Side-chain swaps in a minibinder against a CdiI immunity protein

The target was a CdiI immunity protein domain-containing protein from Streptomycetaceae. Its site was a largely helical surface that mixed acidic side chains with leucines and aromatic rings.

Target sequence: MTAGGDGNREKHEAYGAREANENAVGGVRLVEDLVAQVPGFDDAYECHVFNEHGVLPHLFFWDVVQDTVRSYLGEGEPDGADWRRVLAFLEEETRRCAPGAIEVIVTSFLDDLPYMGEPGYGIEARLGPAMKERYLQLRPWYEV

Starting 88-residue binder: MSERLREFMERYGIDPDSPEGRALIALDNYSPRSEELVDALVEVFEQGTDERDGIRLVLRAGEEEGFSPEETVFLLRVFLHVYRALRR

Predicted starting complex, target first:
Amino acid sequence: MTAGGDGNREKHEAYGAREANENAVGGVRLVEDLVAQVPGFDDAYECHVFNEHGVLPHLFFWDVVQDTVRSYLGEGEPDGADWRRVLAFLEEETRRCAPGAIEVIVTSFLDDLPYMGEPGYGIEARLGPAMKERYLQLRPWYEV
Amino acid sequence: MSERLREFMERYGIDPDSPEGRALIALDNYSPRSEELVDALVEVFEQGTDERDGIRLVLRAGEEEGFSPEETVFLLRVFLHVYRALRR
């Protein structure tokens, strides 16, 4: 039990459940908006939903990062997503900073981009200003 | 620092002053459930899976153990950082 200072577990749980629901909705909406607006993710989305019995945004975005970097390197599938369109979509979503969605973008896209010395690291130079700002805040504490 | 985390860091040769060591110490002090968060992290590494499956395991642990969304995301960030550091 996580009791607040007043000891009312029911109020605390209701508040936490509402906030968690808003965050979960935001991440799932981000995935669905990406699939709707950027061609190339329909098959990945269908496989993901089948395999996970729903949408796990942080896991789906691992696949998004991989596909985006492959596209940047010229190694994407013929019907795969275009990295320029992915970055443009995510730049706008980062500016909106919606609850849940921003956590997926920061943790499961930006933080998961290639490190210096890895293939595709150059994609960081293509980030728009909103994503670049977030990206630079992440990398100082991860890169010595 | 908890004994479980100290043993993990020694086993993998993680310097407490390294970025990955600092991340692990931050996890150990993140919330009242930090002992459970550390246990979950260690269990994911003990399963010996690739990065993608590790992400799935972290997310499922968050659901199964009832971690808050904030706790789950922080655990995920620490997992990714440590995993990549150990892969180097």
């Amino acid at each position: 039990m996580t009791a607040g200072g007043d000891g009312n577990r029911e109020k605390h749980e209701a508040y936490g459940a509402r906030e968690a629901n808003e965050n979960a909705v935001g991440g799932v909406r981000l995935v669905e908006d990406l699939v709707a607006q950027v061609p190339g993710f329909d098959d990945a989305y269908e496989c993901h939903v089948f395999n996970e019995h729903g949408v796990l945004p942080h896991l789906f975005f691992w696949d998004v990062v991989q596909d985006t970097v492959r596209s940047y390197l010229g190694e994407g599938e013929p019907d795969g997503a275009d990295w320029r369109r992915v970055l443009a979509f995510l730049e706008e979503e980062t500016r909106r900073c919606a609850p849940g969605a921003i956590e997926v973008i920061v943790t499961s896209f930006l933080d998961d981009l290639p490190y210096m010395g890895e293939p595709g690291y150059g994609i960081e130079a293509r980030l728009g200003p909103a994503m670049k700002e977030r990206y630079l805040q992440l990398r100082p504490w991860y890169e010595v | 620092m908890s004994e479980r985390l100290r043993e993990f860091m020694e086993r993998y040769g993680i310097d407490p002053d390294s970025p990955e060591g600092r991340a692990l110490i931050a996890l150990d002090n993140y919330s009242p459930r930090s002992e459970e968060l550390v246990d979950a992290l260690v269990e994911v590494f003990e399963q010996g899976t690739d990065e993608r499956d590790g992400i799935r395991l972290v997310l499922r642990a968050g659901e199964e153990e009832g971690f808050s969304p904030e706790e789950t995301v922080f655990l995920l960030r620490v997992f990714l950082h440590v995993y990549r550091a150990l892969r180097r």

The binder faced this site mainly with helices 4 and 5. Each swap was made in the binder and judged against the working design, the best so far. All structures and outcomes came from computation, not laboratory measurement.

1. Swapping Y to F at position 83 was predicted to be neutral. Neither ring made steady contact with the target from this helix 5 position, so the lost hydroxyl had no partner there. The starting design was retained.

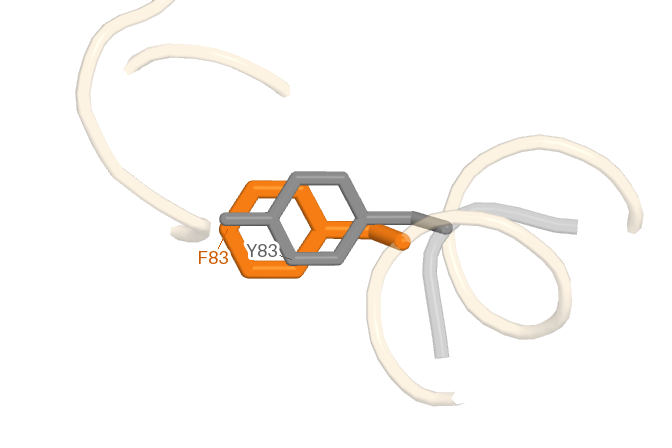
Y to F at position 83, with the old side chain gray and the new one orange; target residues, blue in other close-ups, were too distant to draw. Here and below, any dashes link polar atoms that lie close in one sampled model; only those that persist from model to model count as bonds in the text.

2. D to E at position 28, in helix 2, was predicted to be helpful and entered the working design. The swap lengthened an acidic side chain, but neither version steadily touched the target, and the contacts did not explain the gain.

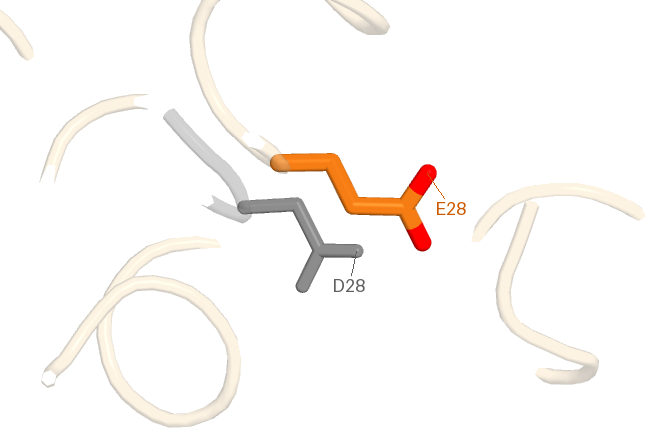
D to E at position 28, with no target residue near enough to draw.

3. R to P at position 52 with V to P at position 78 was computed to be highly unfavorable and was discarded. Binder R52 had lain against target L59 and W62 and formed a salt bridge with target D63, while binder V78 had touched target W141. No reliable binding arrangement remained. Proline may have disrupted helices 4 and 5, though neither swap was tested alone.

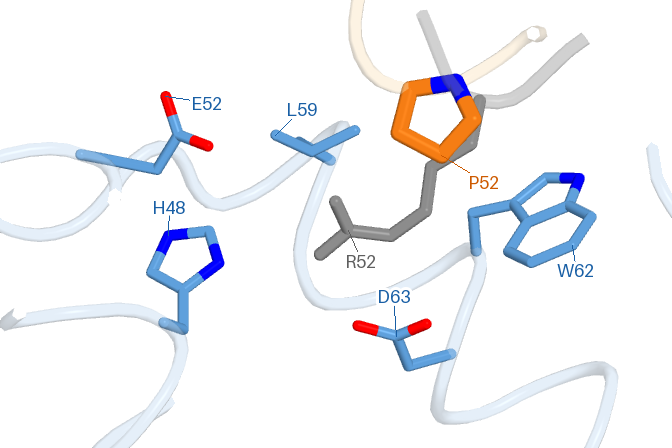
R to P at position 52, overlaid on the earlier pose beside target L59, W62 and D63.

4. With H to I at position 81, the modelled interaction got weaker. The helix 5 histidine had hydrogen-bonded to target Y115 and rested against target Y142, whereas isoleucine, nonpolar and ringless, kept neither contact. Packing of binder R56 against target E52 and binder R77 against target W141 also disappeared. Histidine stayed.

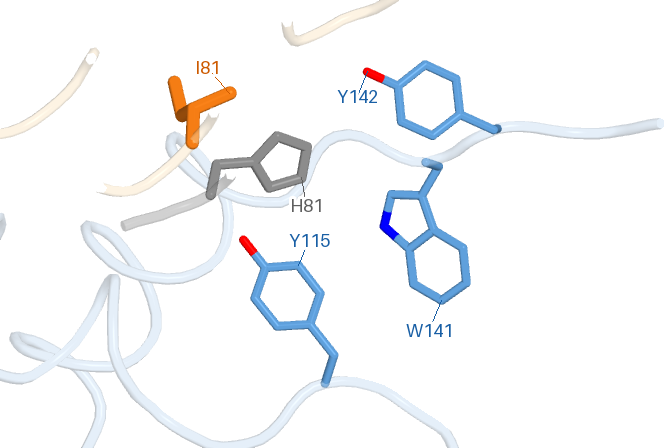
H to I at position 81, with target Y115, W141 and Y142.

5. I to L at position 55, in helix 4, was predicted to diminish binding and was dropped. Both isomers sat against target L59 and W62, so the contacts left the loss unexplained. Isoleucine's branching may have fitted this hydrophobic patch more closely.

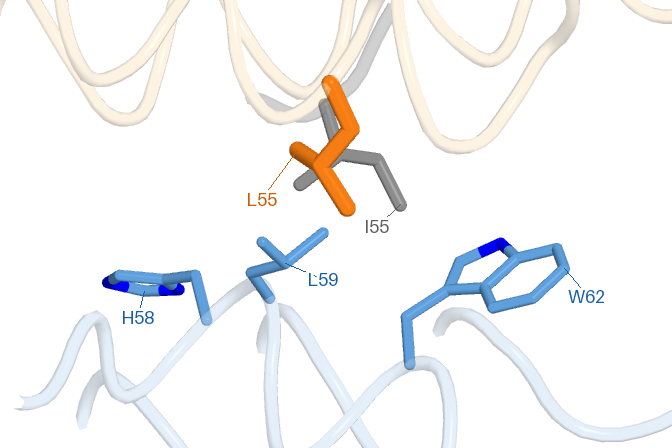
I to L at position 55, with target H58, L59 and W62.

6. Swapping R to W at position 56 was predicted to be severely harmful. The helix 4 arginine had stretched along target E52 and L59, but with tryptophan the binder could not be placed with confidence. A rigid, neutral ring probably suited this acidic edge less than a flexible cation. Arginine was kept.

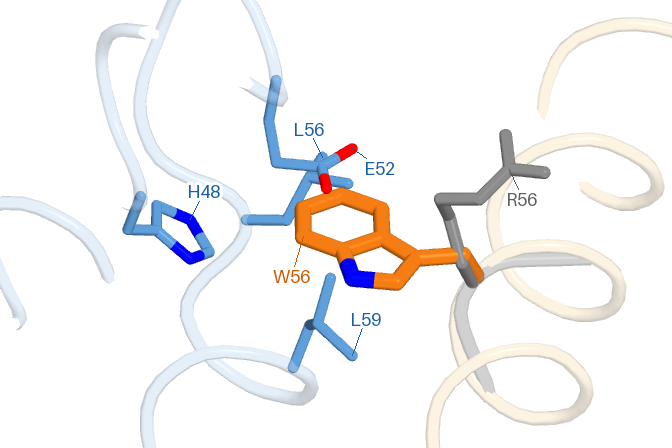
R to W at position 56, overlaid on the earlier pose near target E52, L56 and L59.

7. H to E at position 81 was predicted to be strongly deleterious and was rejected. Glutamate still touched target Y142 but lacked the hydrogen bond to target Y115. Nearby, binder R84 lost its packing against that tyrosine and its hydrogen bond to the backbone of target D112. Together with design 4, this suggested that histidine's polar ring mattered.

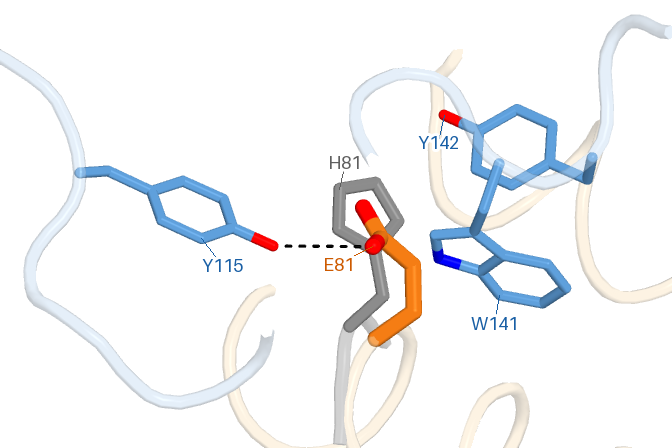
H to E at position 81, with target Y115, W141 and Y142.

8. G to Q at position 48 with E to Q at position 51 was predicted to boost binding, and both were carried forward. Loop position 48 had no steady target partner before or after. In helix 4, glutamine stayed against target W62 but gave up a hydrogen bond to it, forming one instead with target D112, whose negative charge had been close to the glutamate. Relief of repulsion was plausible, but the swaps were not separated.

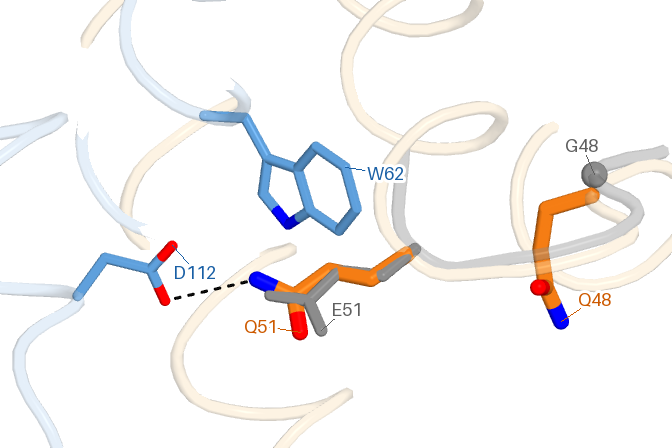
E to Q at position 51 and G to Q at position 48, with target W62 and D112.

9. The modelled interaction weakened with L to H at position 76, so leucine remained. It had nestled against target H58 and T107 from helix 5, whereas the more polar histidine only grazed these and target S108, suggesting a looser fit. Binder L80 gained contact with target D112, and binder R88 lost contact with target Y115.

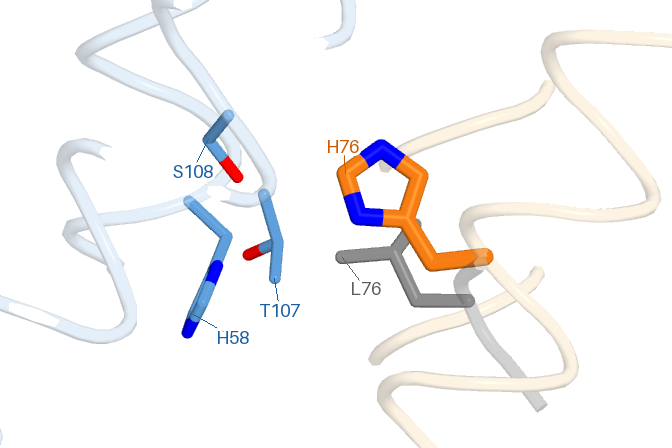
L to H at position 76, with target H58, T107 and S108.

10. R to Y at position 84, in helix 5, was computed to be very unfavorable and was set aside. Arginine had formed salt bridges with target D112 and E118 and leaned on target Y115. The tyrosine design had no dependable placement, possibly because this working design relied on those charge pairs.

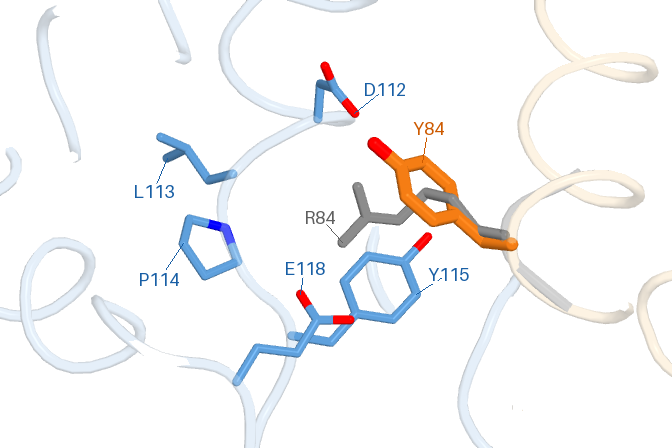
R to Y at position 84, overlaid on the earlier pose near target D112, Y115 and E118.

11. Swapping R to E at position 52 was predicted to diminish binding sharply. Arginine's contacts with target L59, W62 and D63 gave way to an uncertain binding arrangement, and the acid may have repelled target D63. As in design 3, the result was consistent with a need for this arginine, which stayed.

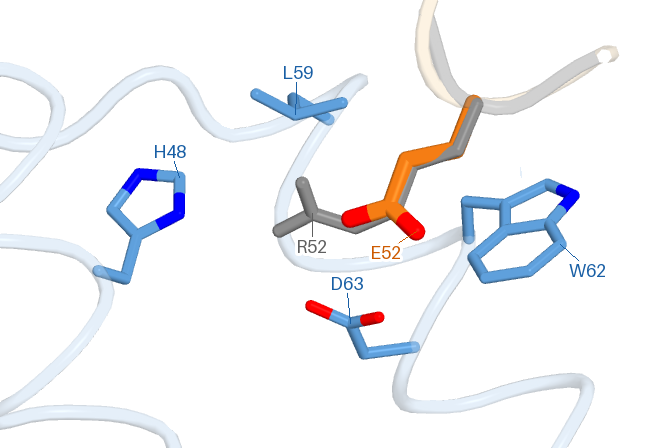
R to E at position 52, overlaid on the earlier pose beside target L59, W62 and D63.

12. L to K at position 80, in helix 5, was predicted to be beneficial and joined the working design. Leucine had only brushed target T107. Lysine hydrogen-bonded to that residue's backbone and formed salt bridges with target D111 and D112. These gains apparently outweighed the lost bonds from binder Q51 and R84 to target D112, and the lost contact between binder R88 and target Y115.

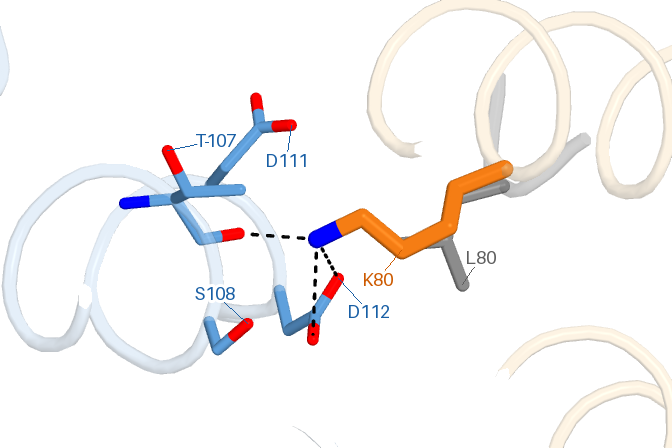
L to K at position 80, with target T107, S108, D111 and D112.

13. E to A at position 70 was predicted to be harmless but was not adopted. It removed a helix 5 negative charge near target E19 and added no contact, suggesting that this repulsion had cost little.

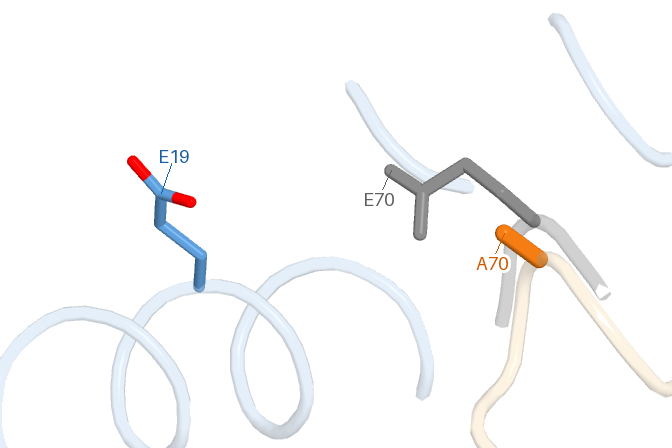
E to A at position 70, with target E19.

14. R to K at position 33 with R to E at position 87 left the modelled interaction about the same. Loop position 33 had no steady target contact either way. In helix 5, binder R87's salt bridge with target E118 was lost, as was binder P69's contact with target A20, so both appeared dispensable. Neither swap was kept.

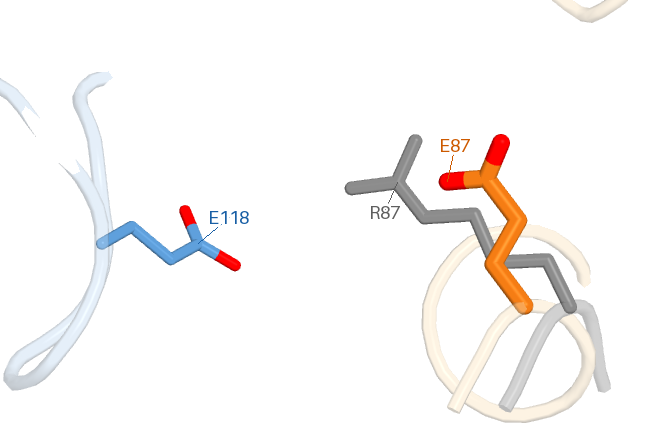
R to E at position 87, with target E118.

15. P to W at position 19 with E to Y at position 70 was predicted to be neutral. Tryptophan reached from helix 2 to target W141 and Y142, where proline had no steady contact. Tyrosine removed the charge near target E19 without finding a partner. The added aromatic packing brought no evident net gain, and the working design stood.

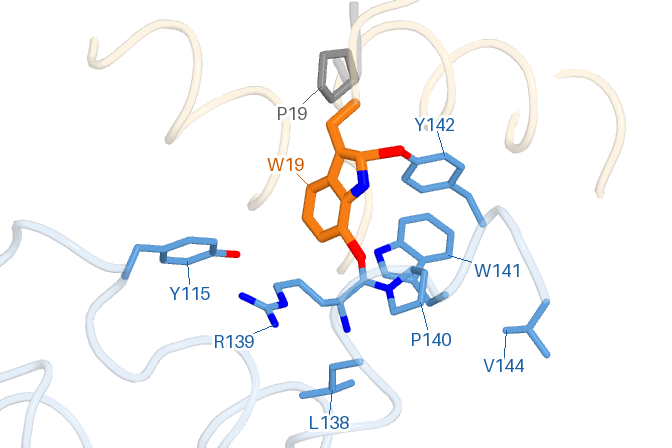
P to W at position 19, with target L138, W141 and Y142.

16. Swapping R to E at position 84 was predicted to be harmless, though it was not carried forward. It removed packing against target Y115 and turned a salt bridge with target E118 into a meeting of like charges. The contrast with design 10 may have arisen because binder K80 had since taken over target D112, although the replacement residues also differed.

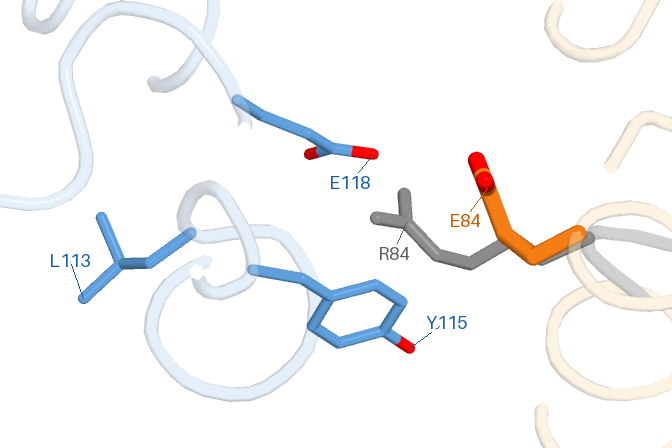
R to E at position 84, with target L113, Y115 and E118.

17. Q to M at position 51 with R to G at position 88 was computed to make little difference, and neither was retained. Methionine, uncharged like glutamine, preserved contact with target W62, while terminal position 88 had no steady partner in either form. Binder R52 gained packing against target D63, and binder L76 lost it against target T107.

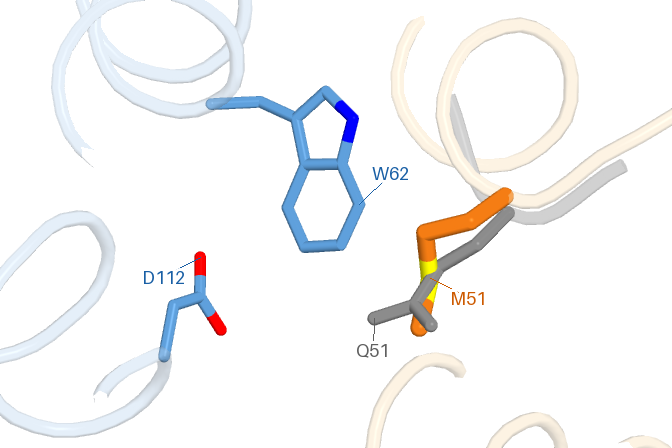
Q to M at position 51, with target W62 and D112.

18. L to R at position 76 with R to M at position 77 was predicted to be harmful and was rejected. The new helix 5 arginine hydrogen-bonded to target H58 and T107. Methionine lay against target T107 and D111, but gave up the old arginine's salt bridge, hydrogen bond and packing with target E103, T107 and W141, respectively. Binder A23 also lost packing against target W141, and binder R56 against target E52. Either swap could have been responsible.

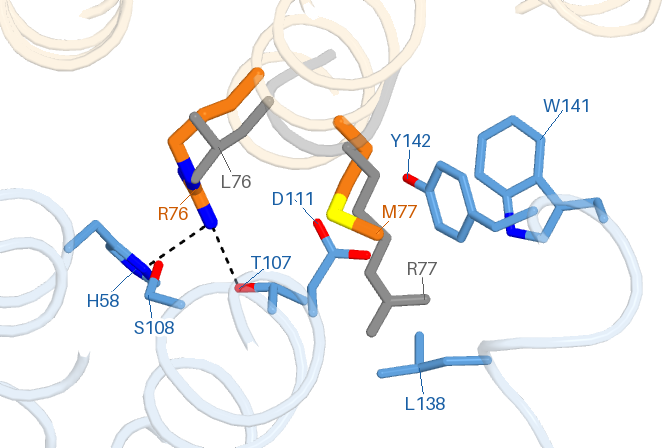
L to R at position 76 and R to M at position 77, with target H58, T107, D111 and W141.

Design 12 was the best overall, with a confidently modelled interface and far better predicted binding than the start. It carried D to E at position 28, G to Q at position 48, E to Q at position 51 and L to K at position 80.

Final sequence: MSERLREFMERYGIDPDSPEGRALIALENYSPRSEELVDALVEVFEQQTDQRDGIRLVLRAGEEEGFSPEETVFLLRVFKHVYRALRR

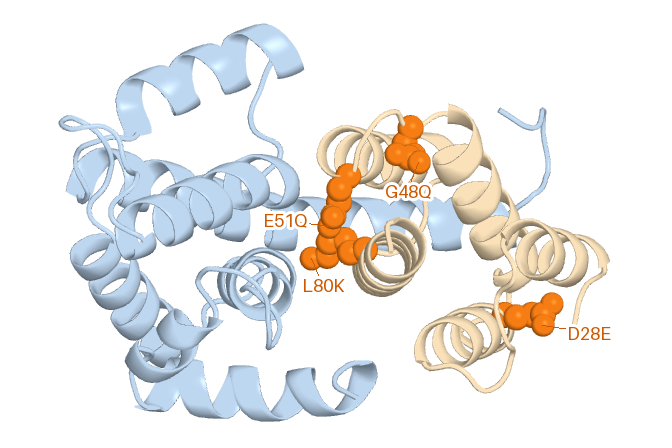
The final complex, with the target pale blue, the binder pale orange and the changed side chains as orange spheres.

The predictions favored positive side chains facing the target's acids, around closely fitted hydrophobic contacts. On binder helix 4, this meant arginines at positions 52 and 56 for target D63 and E52, isoleucine at 55 for target L59 and W62, and probably an uncharged residue at 51. On helix 5, it meant leucine at 76 against target H58 and T107, lysine at 80 for target D111 and D112, histidine at 81 beside target Y142, and possibly arginine at 77 for target E103. With that lysine present, binder positions 70, 84 and 87 tolerated change. The predictions argued against acids at binder positions 52 and 81, tryptophan at 56, and prolines within the contacting helices.